# Side-chain substitutions in a minibinder against a BrnT family toxin

This site on a bacterial BrnT family toxin presents an exposed β-strand rich in charged residues, with aromatic and aliphatic side chains close by. A binder must displace water from this mixed surface while finding partners for the polar groups it buries. All structures and binding effects described here are calculated, and none has been measured.

Target sequence: MEIEFDPAKDATNFAKHGVSLQAANVFDWDTAFEREDDRFDYGEIRIVALGLIGDHVHVLVFTEGSHDDAIRAISLRPAEKHEVRFYYGQV

Starting binder, 87 residues: QKEEKLVIRTRKDLEKAVKEYGVGIIRFALEHLPDKGVPEKDVKKAERKLEKEGDTKYLLEFLKKYKYELIFKKKSGRKRIKIEKIQ

A model of the two together, with the target as the first chain:
């Protein structure tokens, strides 16, 4: 899987959340769960993923990338307490 | 790889989905419903009965009451859920 992102968006994400979009490269897809988010229907489907980077649960918002094996990361942040609770409640 | 899709219409569909995807992803979708006007108290009850009692019957009745449909997808091995209003 290839992770794409806009460098300007990355700078904004880091300023806002303290996390670089580059960190999506180490997101654990195998144990992640994804929800389609229809609130951003501007001709593209946005996906909210709940998953691990290292030992910490994160929320990654993404859409389809430029080709089949790529995604475009839109935002990345540490999960909030209720989101962490949802993640571990699956296990 | 092809996208696999399971639309939940029966209790048997939901039991299959719980086995394949787990209860946590379902709760992840349900938490979104208060933003769409479903009473938070009712959402939390459906979550609690599913989590503590495995009550797929209650969840299916809840979805029918509020006219929502659960759709489970698997794309490139990744597990995805969608919850949407039935018109």
């Amino acid at each position: 899987m290839e992770i794409e992102f806009d460098p300007a968006k990355d700078a904004t994400n880091f300023a806002k959340h303290g996390v670089s979009l580059q960190a999506a490269n180490v997101f654990d897809w195998d144990t992640a769960f994804e929800r389609e988010d229809d609130r951003f229907d501007y001709g593209e489907i946005r996906i909210v993923a709940l998953g691990l980077i290292g030992d910490h649960v994160h929320v990654l918002v993404f859409t389809e990338g430029s080709h089949d094996d790529a995604i475009r990361a839109i935002s990345l942040r540490p999960a909030e307490k209720h989101e962490v609770r949802f993640y571990y409640g699956q296990v | 790889q092809k996208e696999e899709k399971l639309v939940i219409r029966t209790r048997k569909d939901l039991e299959k989905a719980v086995k394949e995807y787990g209860v946590g992803i379902i709760r992840f979708a349900l938490e979104h419903l208060p933003d769409k006007g479903v009473p938070e108290k009712d959402v939390k009850k459906a979550e609690r009965k599913l989590e503590k009692e495995g009550d797929t019957k209650y969840l299916l009745e809840f979805l029918k009451k509020y006219k929502y449909e659960l759709i489970f997808k698997k794309k490139s091995g990744r597990k995805r859920i969608k919850i949407e209003k039935i018109q």

In the starting model, the binder's third strand pairs with the backbone of target Glu34 and Glu36, and its second helix lies against target Phe33, Val48, Leu50 and Phe86. Each trial modifies the best design so far and is compared with it, and only improvements are carried forward. Residues belong to the binder unless assigned to the target.

## Trial 1: phenylalanine for Ile25, tyrosine for Phe28

Phenylalanine in place of Ile25, with tyrosine in place of Phe28, is predicted to impair binding. Position 25 still rests on target Phe33. Position 28, also in helix 2, loses its packing with target Val48 and Leu50 and its backbone hydrogen bond to target Arg35. A hydroxyl may suit that nonpolar patch poorly, although neither substitution is isolated.

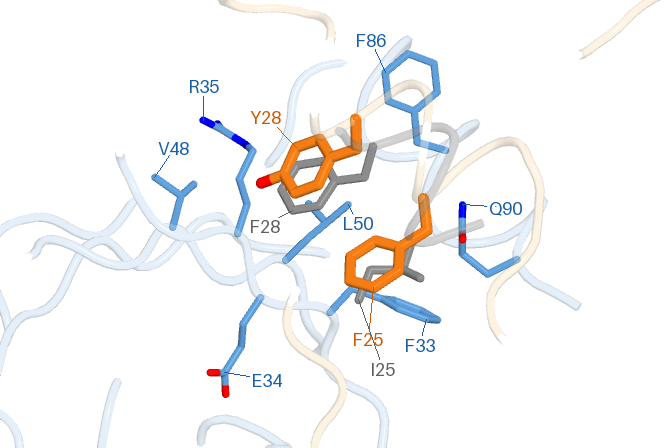
Tyrosine in place of Phe28 and phenylalanine in place of Ile25, with old side chains gray, new ones orange, and target residues including Phe33, Arg35, Val48 and Leu50 blue. Each close-up shows one of several predicted models, with close polar atoms joined by dashes; only those that persist from model to model count as bonds in the text.

## Trial 2: methionine for Tyr21, tryptophan for Arg78

Methionine in place of Tyr21 and tryptophan in place of Arg78 are together strongly disfavored by the calculation. Tyr21, in helix 1, has no lasting target contact, whereas Arg78, in strand 3, lies against target Trp29 and forms a salt bridge with target Glu34. The variant cannot be placed reliably on the target, so the cause is unresolved.

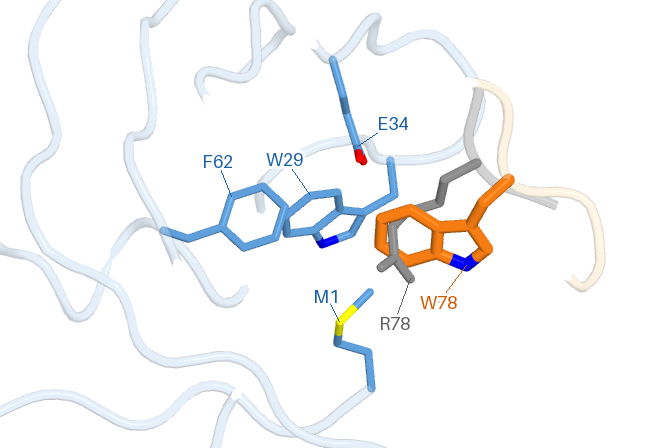
Tryptophan in place of Arg78, overlaid on the earlier pose, with target Met1, Trp29, Glu34 and Phe62.

## Trial 3: aspartate for Phe28

With aspartate in place of Phe28, predicted binding is greatly reduced. The original ring covers target Arg35, Val48 and Leu50, and no dependable complex emerges without it. A short carboxylate probably leaves this patch unfilled and is costly to remove from water.

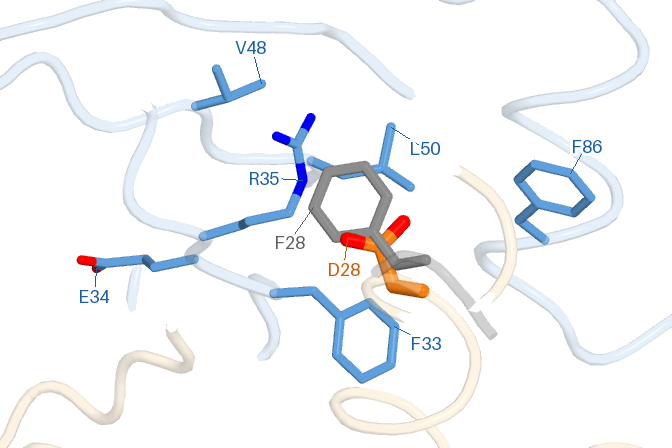
Aspartate in place of Phe28, near target Arg35, Val48 and Leu50.

## Trial 4: methionine for Glu47

Methionine in place of Glu47 leaves predicted binding essentially unchanged. Neither side chain makes steady contact with the target from this position in helix 3, and the contacts that shift elsewhere have little net effect.

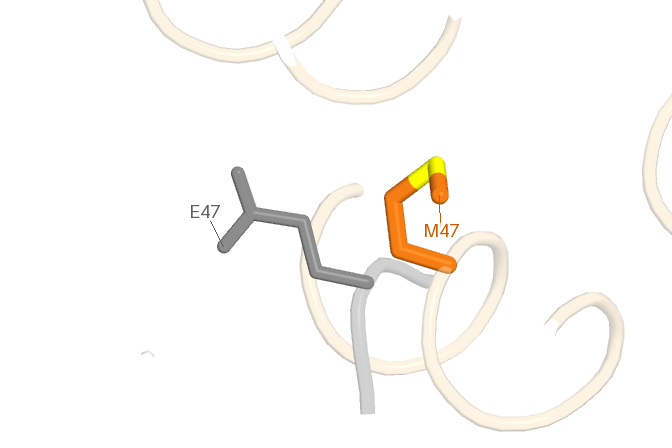
Methionine in place of Glu47, with no target residue near enough to show.

## Trial 5: isoleucine for Arg78, arginine for Lys82

Isoleucine in place of Arg78, combined with arginine in place of Lys82, is computed to be highly unfavorable. The original strand 3 residues form salt bridges with target Glu34 and Glu36, respectively. Only the first substitution removes a charge, but the variant's placement is uncertain and neither can be blamed alone.

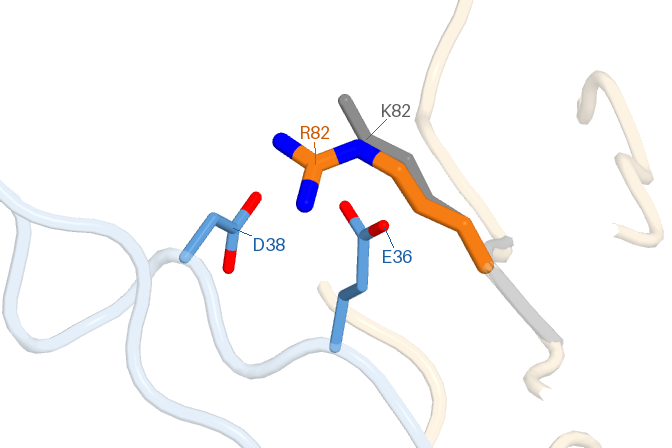
Arginine in place of Lys82, overlaid on the earlier pose, with target Glu36 and Asp38.

## Trial 6: tryptophan for Phe28, methionine for Arg80

Tryptophan in place of Phe28, with methionine in place of Arg80, is predicted to weaken binding. The larger ring keeps the old contacts and also reaches target Phe33, Glu34 and Phe86. Met80 preserves the packing of arginine in strand 3 but lacks its salt bridge to target Glu34, and Lys36 loses its bridge to target Asp38. The added packing may fail to repay the lost ion pairs.

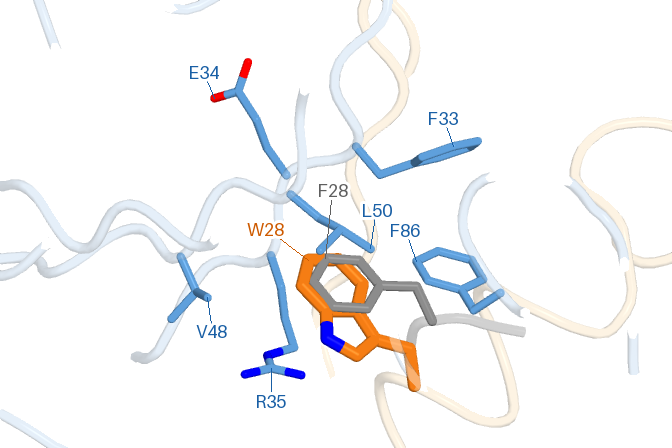
Tryptophan in place of Phe28, near target Phe33, Arg35, Val48, Leu50 and Phe86.

## Trial 7: lysine for Gly24, isoleucine for Arg78

With lysine in place of Gly24 and isoleucine in place of Arg78, predicted binding is sharply reduced. Gly24, in helix 2, only grazes target Gln90, while Arg78 engages target Trp29 and Glu34. Added bulk or lost charge pairing could matter, but there is no trustworthy bound model to distinguish them.

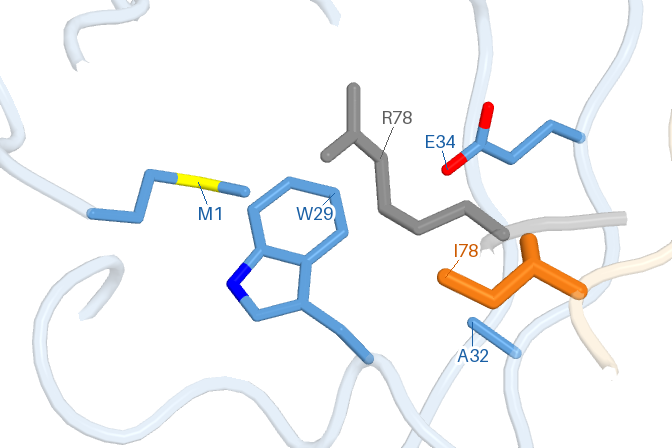
Isoleucine in place of Arg78, with target Met1, Trp29, Ala32 and Glu34.

## Trial 8: glutamate for Ile25

Glutamate in place of Ile25 is strongly disfavored by the calculation. It still touches target Phe33 and gains a hydrogen bond to the backbone of target Glu34, but Lys79 loses its backbone pairing with that same residue. Partly burying a charge beside an aromatic ring and disturbing the strand probably cost more than the new bond returns.

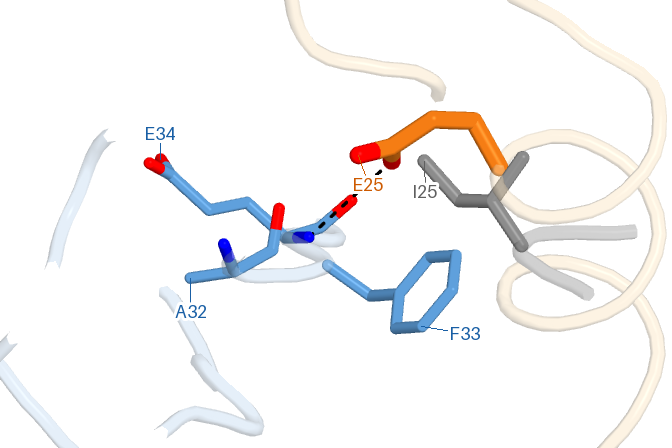
Glutamate in place of Ile25, with target Ala32, Phe33 and Glu34.

## Trial 9: histidine for Ile81

Histidine in place of Ile81 is predicted to impair binding severely. Ile81 hydrogen-bonds backbone to backbone with target Glu34 and Glu36 and leans on target Arg35, whereas the variant has no well-defined placement. Because β-branched residues favor strand geometry, isoleucine may help hold the backbone in position for pairing.

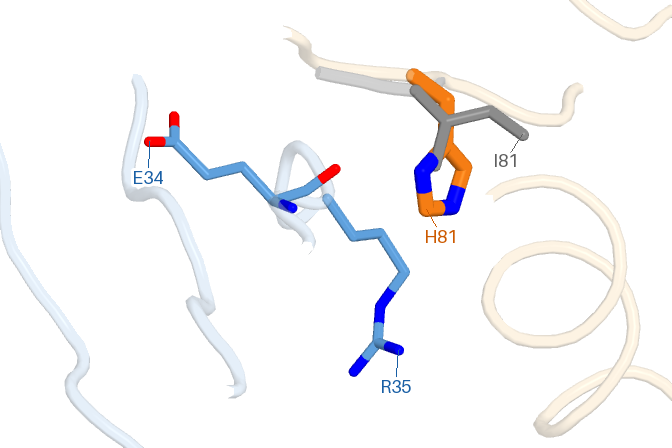
Histidine in place of Ile81, with target Glu34 and Arg35.

## Trial 10: tryptophan for Arg78, tyrosine for Ile81

Tryptophan in place of Arg78, with tyrosine in place of Ile81, is computed to be very unfavorable, and no reliable complex results. Both put bulky rings on the strand that runs alongside target Glu34 to Glu36. The outcome fits a preference for isoleucine at position 81 without testing it separately.

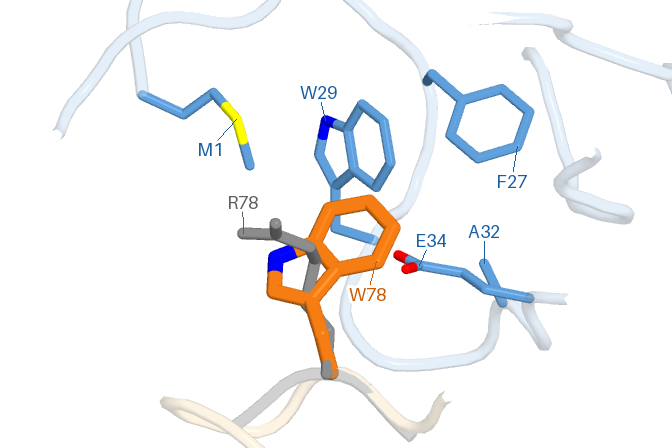
Tryptophan in place of Arg78, overlaid on the earlier pose, near target Met1, Phe27, Trp29 and Glu34.

## Trial 11: leucine for Arg27

Leucine in place of Arg27 is predicted to strengthen binding greatly. Both side chains meet target Phe86 from helix 2, but leucine can cover the ring without drawing a charge out of water, which is the likely advantage. Glu51 also gains a salt bridge to target Arg85. This variant replaces the starting binder as the best design so far.

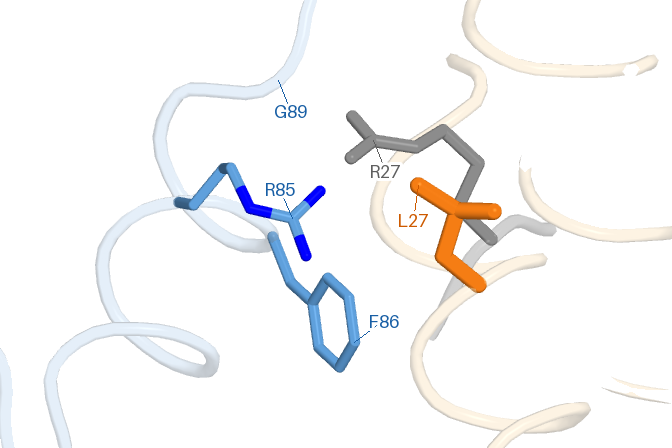
Leucine in place of Arg27, with target Arg85, Phe86 and Gly89.

## Trial 12: methionine for Leu27, alanine for Asp35

With methionine in place of Leu27 and alanine in place of Asp35, predicted binding is about the same. Methionine maintains nonpolar contact with target Phe86, while alanine, farther along helix 2, gives up a salt bridge to target Arg39. That bridge seems dispensable, unless the substitutions offset each other. Leu27 and Asp35 stay.

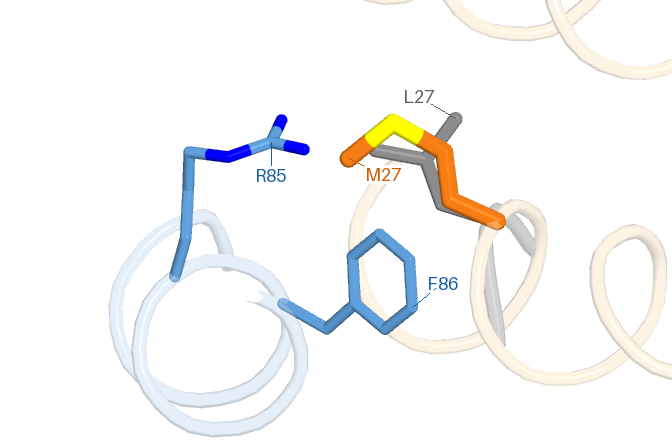
Methionine in place of Leu27, with target Arg85 and Phe86.

## Trial 13: glycine for Glu31, methionine for Glu47

Glycine in place of Glu31, with methionine in place of Glu47, is favored by the calculation. From helix 2, Glu31 forms a salt bridge with target Arg35, hydrogen-bonds to target His82 and contacts target Phe86, but it also sits near the like charge of target Glu83. Glycine retains only a faint touch on target Phe86.

Met47 now packs against target Phe86 and Val91, and Leu27 extends to target Gly89, Gln90 and Val91, although Glu51 loses its salt bridge. Relieved repulsion and broader packing may both contribute. Met47 alone is neutral in trial 4, so any benefit from it presumably depends on Leu27 or Gly31. Both substitutions are carried forward.

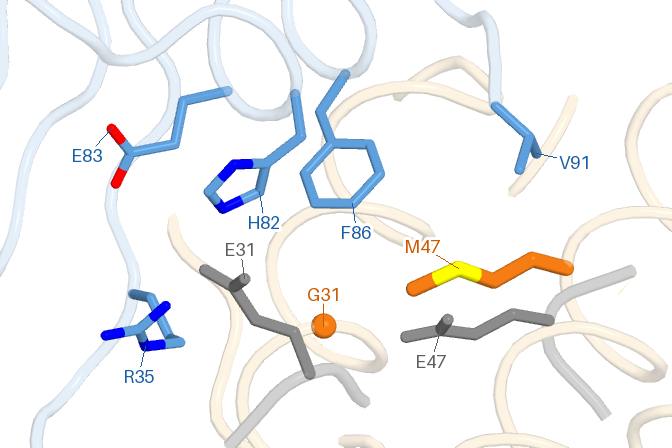
Glycine in place of Glu31 and methionine in place of Glu47, with target Arg35, His82, Glu83, Phe86 and Val91.

## Trial 14: arginine for Lys82

Arginine in place of Lys82 is computed to be roughly neutral. Each lies against target Glu36 and forms a salt bridge with it, so either cation appears adequate here. Lys82 is retained.

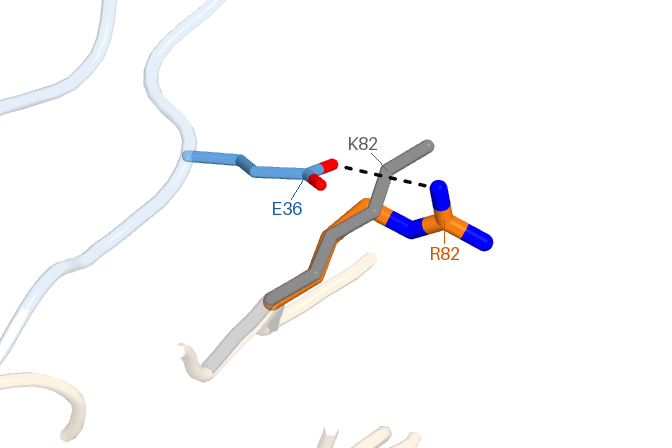
Arginine in place of Lys82, with target Glu36.

## Trial 15: isoleucine for Arg78

Isoleucine in place of Arg78 leaves predicted binding nearly unchanged. Packing with target Trp29 and Glu34 survives, while the contact with target Met1 and the salt bridge to target Glu34 disappear. A new bridge from Arg80 to target Glu36 may compensate. The contrast with trial 5 could reflect a more tolerant interface or the cost of combining substitutions. Arg78 stays.

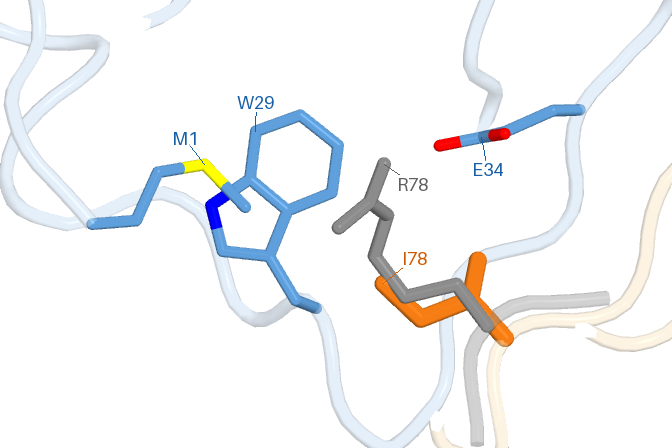
Isoleucine in place of Arg78, with target Met1, Trp29 and Glu34.

## Trial 16: phenylalanine for His32

Phenylalanine in place of His32 makes little difference to predicted binding and is not kept. Either ring rests on target Arg35 from helix 2, suggesting that the polarity of histidine is not essential. Phe28 loses its backbone hydrogen bond to that arginine without an evident net penalty.

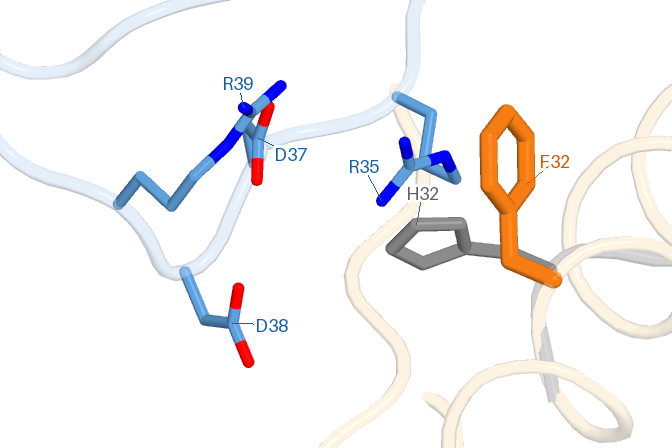
Phenylalanine in place of His32, with target Arg35, Asp37, Asp38 and Arg39.

## Trial 17: leucine for Ala29

Leucine in place of Ala29 is disfavored by the calculation. Both merely brush target Arg35. His32 gains a hydrogen bond to that residue, but Leu27 loses contact with target Gly89, Gln90 and Val91. The extra bulk may shift how helix 2 sits on the target.

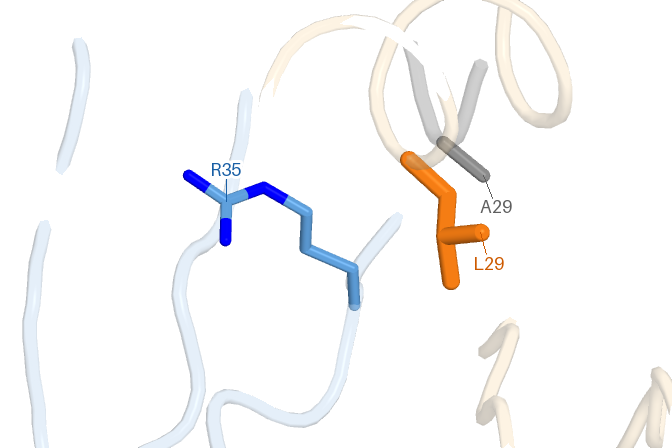
Leucine in place of Ala29, with target Arg35.

## Trial 18: leucine for Arg80

With leucine in place of Arg80, predicted binding is effectively unchanged. Leucine still touches target Glu34 but gives up the salt bridge to it and the packing with target Glu36 and Ile47. Lys73 also loses its bridge to target Glu36, and Arg78 packs less extensively. The contacts do not explain this tolerance. Arg80 is retained.

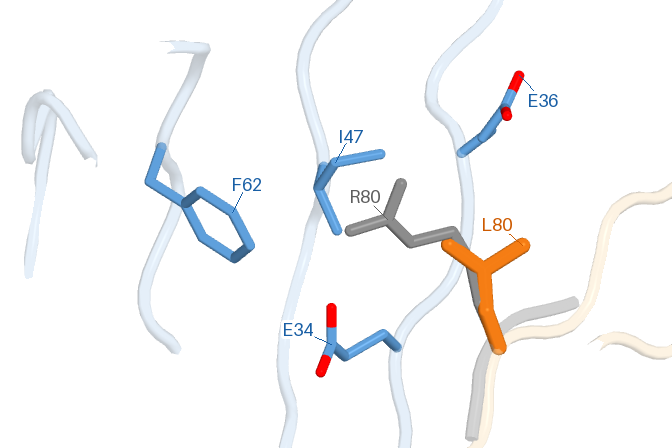
Leucine in place of Arg80, with target Glu34, Glu36, Ile47 and Phe62.

## Trial 19: glutamine for Ala29

Glutamine in place of Ala29 is predicted to weaken binding greatly. It scarcely reaches target Arg35 and Glu36, yet Leu27 parts from target Gly89 and Val91. Phe28 loses its backbone hydrogen bond to target Arg35, while His32 gains a bond to that residue. Together with trial 17, this suggests that position 29 needs a small side chain.

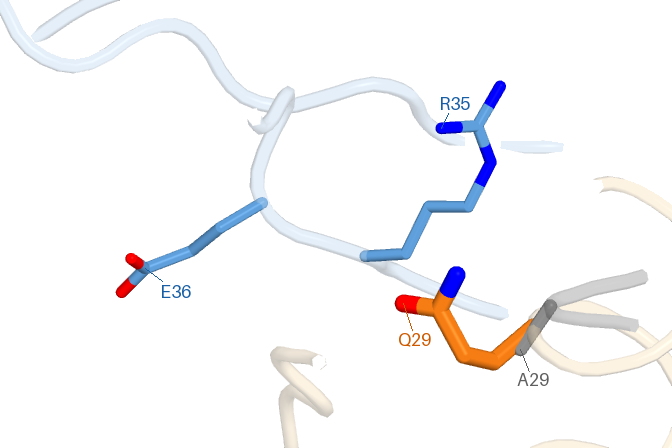
Glutamine in place of Ala29, with target Arg35 and Glu36.

## The resulting design

The best design overall comes from trial 13, with leucine in place of Arg27, glycine in place of Glu31 and methionine in place of Glu47. Its predicted binding is greatly improved over the start, and its interface is modelled with confidence.

Final sequence: QKEEKLVIRTRKDLEKAVKEYGVGIILFALGHLPDKGVPEKDVKKAMRKLEKEGDTKYLLEFLKKYKYELIFKKKSGRKRIKIEKIQ

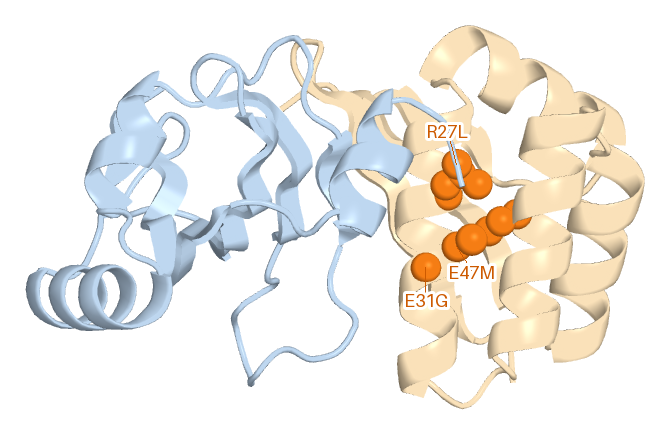
The whole final complex, with the target pale blue, the binder pale orange and the side chains that differ from the start as orange spheres.

## What this target wants from a binder

The predictions favor a nonpolar helical face beside a paired strand. On the helix, they favor isoleucine at position 25 against target Phe33, leucine or methionine at 27 against target Phe86, and phenylalanine at 28 over target Val48 and Leu50. Position 29 is best kept small, and 32 accepts histidine or phenylalanine. Gly31 and Met47 are favored as a pair, with packing that extends to the target's C-terminus.

On the strand, the preferred design pairs the backbones of Lys79 and Ile81 with the target strand at Glu34 and Glu36. Nearby cations complement these glutamates, although in the improved design either Arg78 or Arg80 can become aliphatic at little predicted cost.

The calculations argue against acidic residues at positions 25 and 28, arginine at 27, larger side chains at 29 and histidine at 81. Tyrosine at 28 or 81 and tryptophan at 28 or 78 also warrant caution, though these appear only in combination with other substitutions.